The surface this nanobody covers on its target, an ASCH domain-containing protein from Nostocales, is built mostly from helices and neighbouring loops. It mixes aromatic and aliphatic side chains with serines and glutamates.

The target sequence: MKAISLWQPWASLIPLGMKQVETRHWSTRYKGDLLICSARRDNSSQETYFYEVVKPINPKLTYNDFPFGMAVAVVNLKNCLLMTNELISKQTSLEISLGLWEVGRYAWMFDNIRPIKPFEVIGRQGLFEVNFNG

The starting nanobody: QVQLQESGGGLVQAGGSLRLSCAVSGSIFGVVKEDWYRQAPGKQRELVASLILGIIQNYADSVKGRFTITRDNAKNTVYLQMNSLKPEDTAVYYCHALVAFDEYFTRLDAYWGQGTQVTVSS

Numbering runs sequentially along each chain, not by an antibody scheme. All structures and binding changes here are a computer model's predictions rather than measurements. Each variant is built on the baseline, the best design up to that point, and compared with it.

What does G30R do in the binder's CDR1, where the glycine has no steady contact with the target? Predicted binding is much stronger, and the variant becomes the baseline. The arginine lies against target S97 and hydrogen-bonds to the backbone of S97 and G99. Its length and polar tip probably let it use groups that glycine cannot reach.

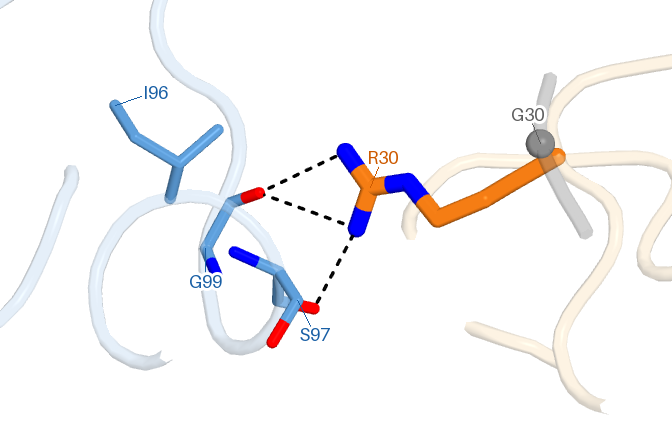
G30R beside target I96, S97 and G99, with the old side chain gray, the new one orange and target residues blue. Dashes in these pictures mark polar contacts in a single prediction; a bond that most other predictions lack is treated as absent in the text.

What about F29R next door, replacing a ring that rests on target L100? Predicted affinity decreases. The arginine still touches L100 and forms a salt bridge with target E102, while binder Y104 loses its packing on target W7. An exposed salt bridge may not repay the loss of a hydrophobic ring.

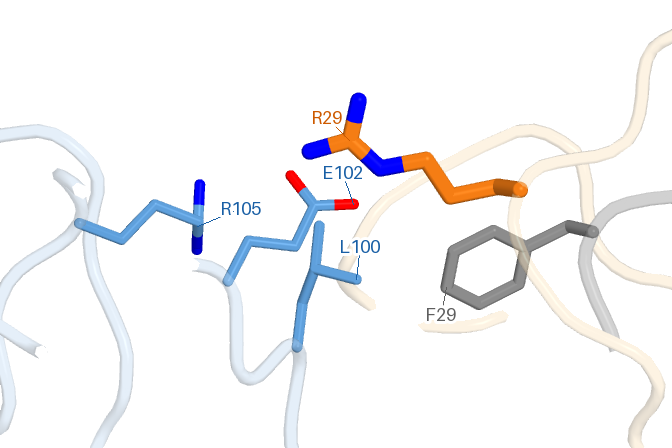
F29R with target L100, E102 and R105.

How do I52W and T106L fare together? In CDR2, I52 packs against target V53 and P56; in CDR3, T106 touches target W7 and makes a backbone hydrogen bond to S45. The variant is a far poorer predicted binder. It cannot be placed on the target with confidence, so no contacts explain the result, and either replacement could be responsible.

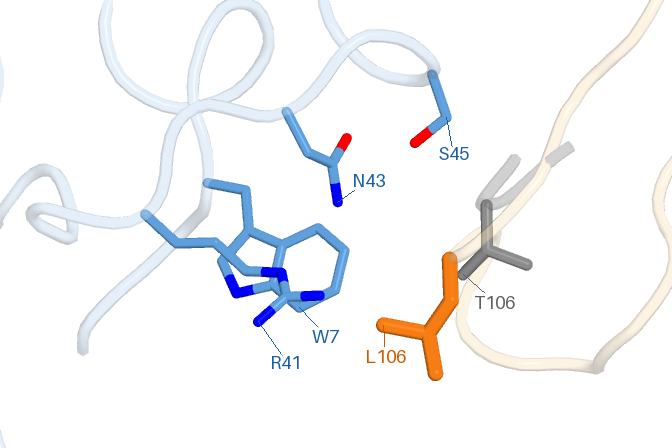
T106L with target W7, R41, N43 and S45.

What happens with I55G, which removes a CDR2 side chain lying on target S93 and L94? Predicted affinity increases, and the glycine is carried forward. It only grazes target S93, I96 and S97, but other contacts rearrange. Binder R30 trades its S97 and G99 contacts for a salt bridge with target E102. Binder K33 gains a hydrogen bond to the backbone of target E52, and the backbone of binder I52 gains one to S97. Less bulk, or glycine's flexibility, may let the loop settle better.

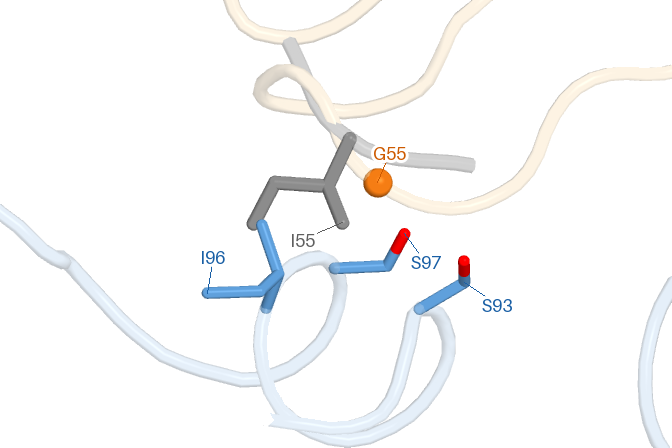
I55G near target S93, I96 and S97, with the old binder laid onto the new pose.

What comes of pairing L53R in CDR2 with L98E in CDR3, where the leucines touch target S97 and E52 respectively? The pair is expected to reduce affinity sharply, and no reliable binding arrangement emerges. A glutamate beside target E52 could be repelled, and arginine could crowd CDR2, but the two effects cannot be separated.

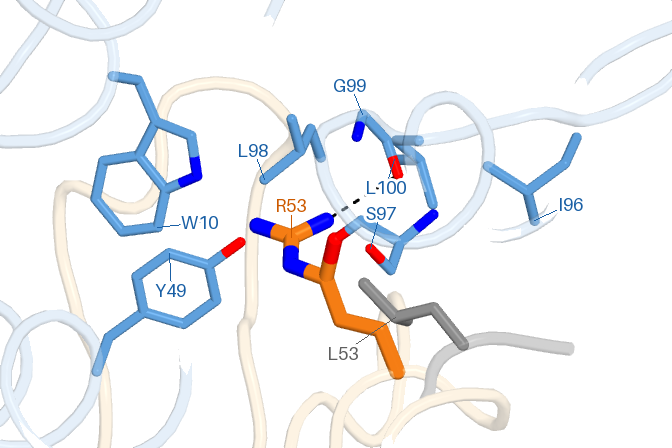
L53R with target W10, Y49 and I96 through L100.

And R30F with Y104F? Binder R30 now lies on target L100 and pairs with E102, while Y104 in CDR3 just brushes target W7. Predicted binding is much weaker. F30 keeps the L100 contact without the salt bridge, and F104 packs against target W7 and H25. The lost charge is a plausible cause, though this pair alone cannot establish it.

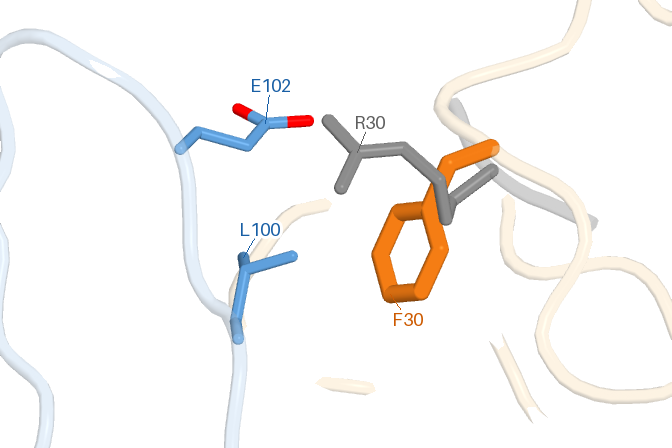
R30F with target L100 and E102.

How does G55Y perform, putting a ring where the binder's glycine skims target S93, I96 and S97? Predicted affinity falls steeply. The tyrosine packs on S93 and L94, as isoleucine did, and the salt bridge and hydrogen bonds gained with glycine disappear. Binder R30 returns to the target backbone at S97 and G99. A side chain here seems to cost more elsewhere than it earns locally.

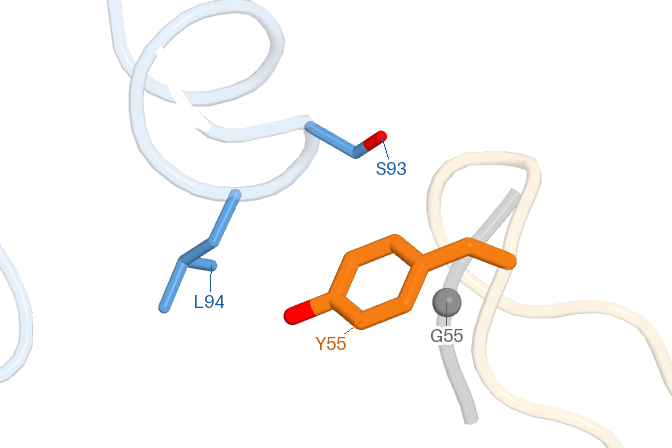
G55Y near target S93 and L94, with the old binder laid onto the new pose.

What follows from I56V plus L108N? In CDR2, I56 nestles among target I57, S93, L94 and S97, with a backbone hydrogen bond to S97; in CDR3, L108 covers target S45, T48 and Y49. This is a much poorer predicted binder. The valine reaches only S93, the asparagine only touches and hydrogen-bonds to S45, and CDR2's backbone bonds rearrange. Both sites lose hydrophobic packing, so either or both may account for the drop.

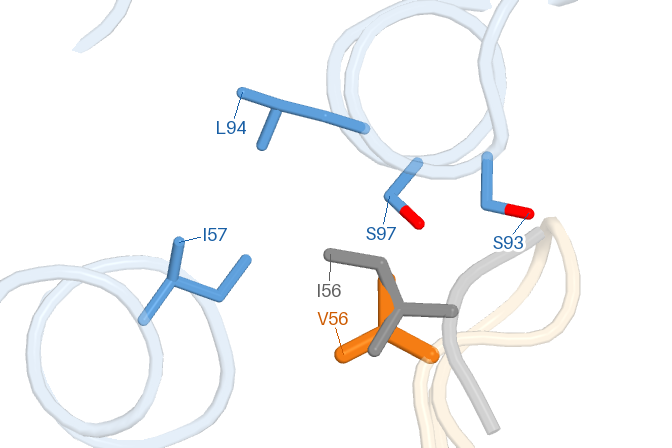
I56V with target I57, S93, L94 and S97.

What does Y104F do alone, given the tyrosine's faint contact with target W7? Predicted binding is essentially unchanged, and the baseline keeps tyrosine. The phenylalanine rests on target H25. The hydroxyl appears dispensable, which points to R30F as the main liability in the earlier pair.

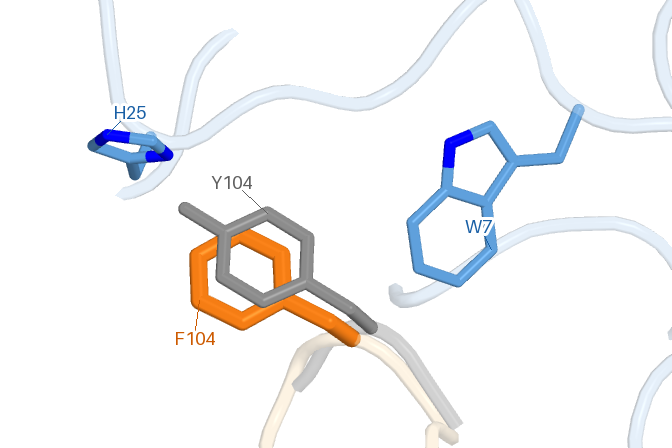
Y104F with target W7 and H25.

How about G55H, a polar ring in place of the glycine that skirts target S93, I96 and S97? It is expected to reduce affinity greatly. The histidine hydrogen-bonds to S93, but the binder shifts, R30 loses its salt bridge with target E102, and binder I52 comes off S97. Isoleucine, tyrosine and histidine all trail glycine, suggesting a need for space or backbone freedom.

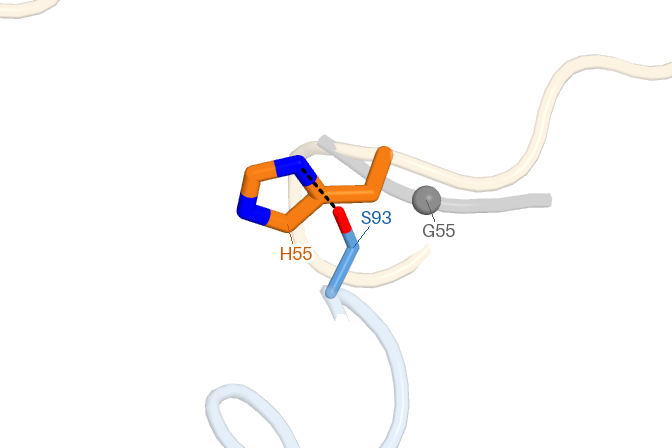
G55H near target S93, with the old binder laid onto the new pose.

What is the effect of Y104W, enlarging the ring that lightly touches target W7? Predicted affinity stays about level, and the baseline stands. The tryptophan does pack against W7, without an evident net benefit. The position seems to accept these aromatic rings about equally.

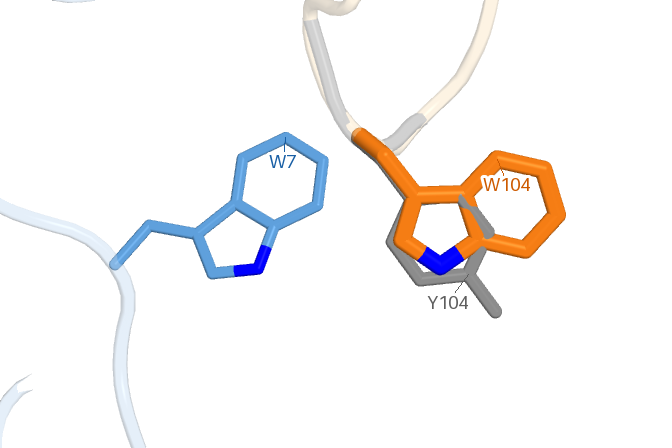
Y104W with target W7.

Where does R30Y lead, replacing the arginine that contacts target L100 and E102? Predicted binding is far weaker. Like phenylalanine, the tyrosine keeps the L100 contact but cannot form the salt bridge. Packing alone is apparently insufficient, and a hydroxyl seems no substitute for arginine's charged, hydrogen-bonding tip.

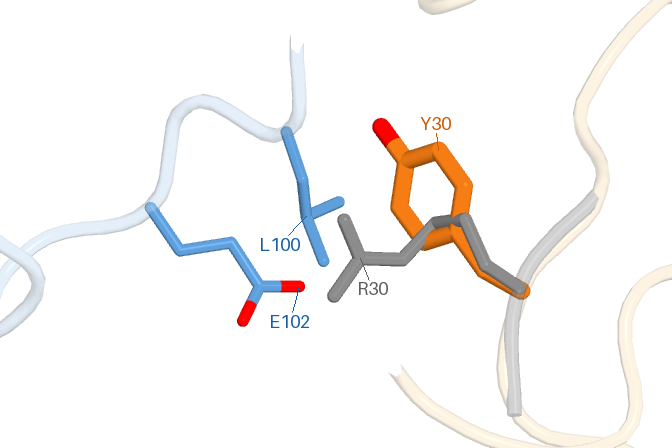
R30Y with target L100 and E102.

What if Y104L is combined with L108G, when the tyrosine grazes target W7 and the leucine spans target S45, T48 and Y49? Predicted affinity decreases. L104 hardly meets W7, and G108 offers only a backbone hydrogen bond to S45. Binder I52 and L53 also lose contact with target S97. Reduced packing is a likely cause, but neither replacement is isolated here.

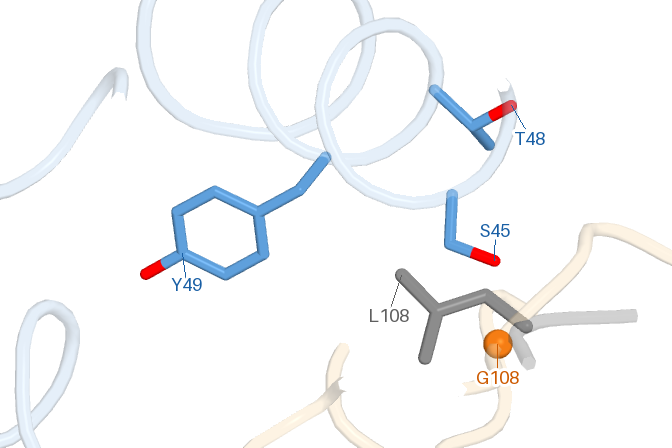
L108G with target S45, T48 and Y49.

How do L53T and A110K work together, with binder L53 resting on target S97 and A110, in CDR3, making no lasting contact? The variant is a better predicted binder and becomes the baseline. The threonine only brushes target I96, while the lysine lies along target T48 and E52 and forms a salt bridge with E52. Some contacts go, including binder V32's with target Y49. The added charge pairing is an appealing explanation, although the threonine may contribute too.

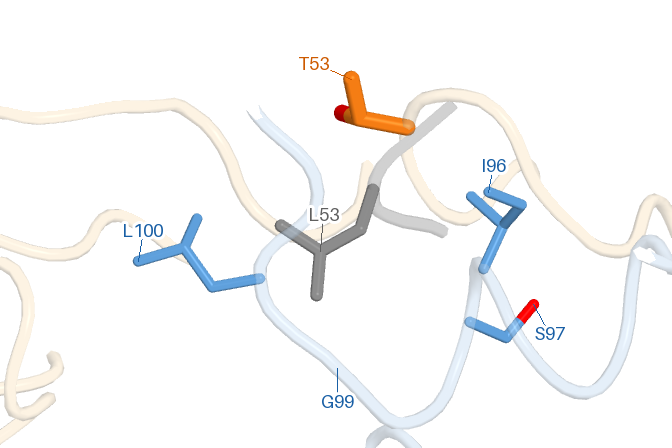
L53T with target I96, S97, G99 and L100.

What does Y104L do by itself on this baseline, where the tyrosine packs against target W7 and H25? Predicted binding is weaker, so tyrosine stays. The leucine keeps W7 but loses H25, and binder I52 and I56 come away from target S97. Since phenylalanine and tryptophan were tolerated earlier, a flat aromatic ring probably suits this spot better than a branched chain.

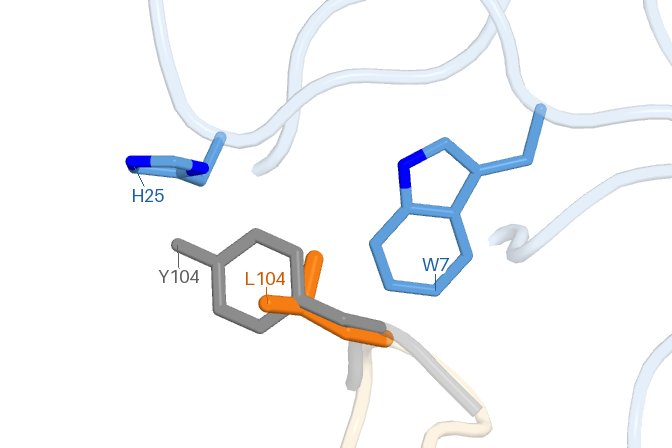
Y104L with target W7 and H25.

The best design overall carries G30R, L53T, I55G and A110K. Its modelled interface is confident, and its predicted binding is much stronger than that of the starting nanobody.

Its sequence: QVQLQESGGGLVQAGGSLRLSCAVSGSIFRVVKEDWYRQAPGKQRELVASLITGGIQNYADSVKGRFTITRDNAKNTVYLQMNSLKPEDTAVYYCHALVAFDEYFTRLDKYWGQGTQVTVSS

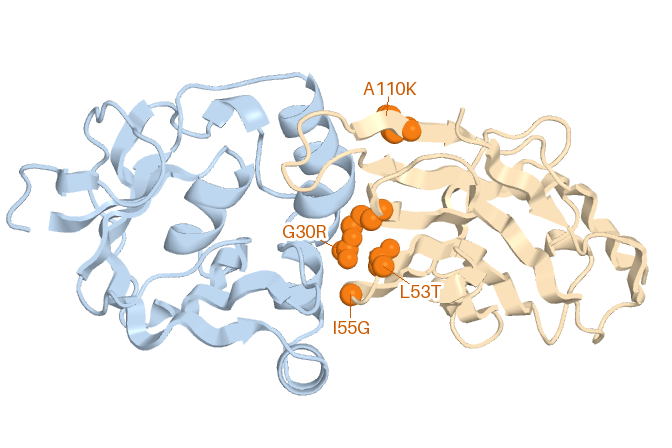
The final complex, with the target pale blue, the binder pale orange and side chains that differ from the start shown as orange spheres.

So what does this target want from a binder? The predictions favor positive charge facing its glutamates: arginine at binder position 30 near target E102, and lysines at 33 and 110 near target E52, though K110 was tested only alongside T53. They also favor glycine at binder 55, phenylalanine over arginine at 29 against target L100, and an aromatic ring at 104 beside target W7 and H25.

The rest of the modelled interface is largely hydrophobic. Binder I56 sits among target I57, S93, L94 and S97, binder I52 touches S97, and binder L98 rests on E52. Binder F105 covers target W10 and Y49, while binder T106 and L108 combine packing with backbone hydrogen bonds to target S45. These residues were changed only in pairs or not at all, so their individual importance is less certain.

The predictions argue against bulk at binder 55, an uncharged ring at 30 and leucine at 104. More tentatively, they discourage shrinking 56 or 108, enlarging 52 or 106, and introducing arginine at 53 or an acid at 98. A new contact is favored only when it outweighs what is lost across the rest of the interface.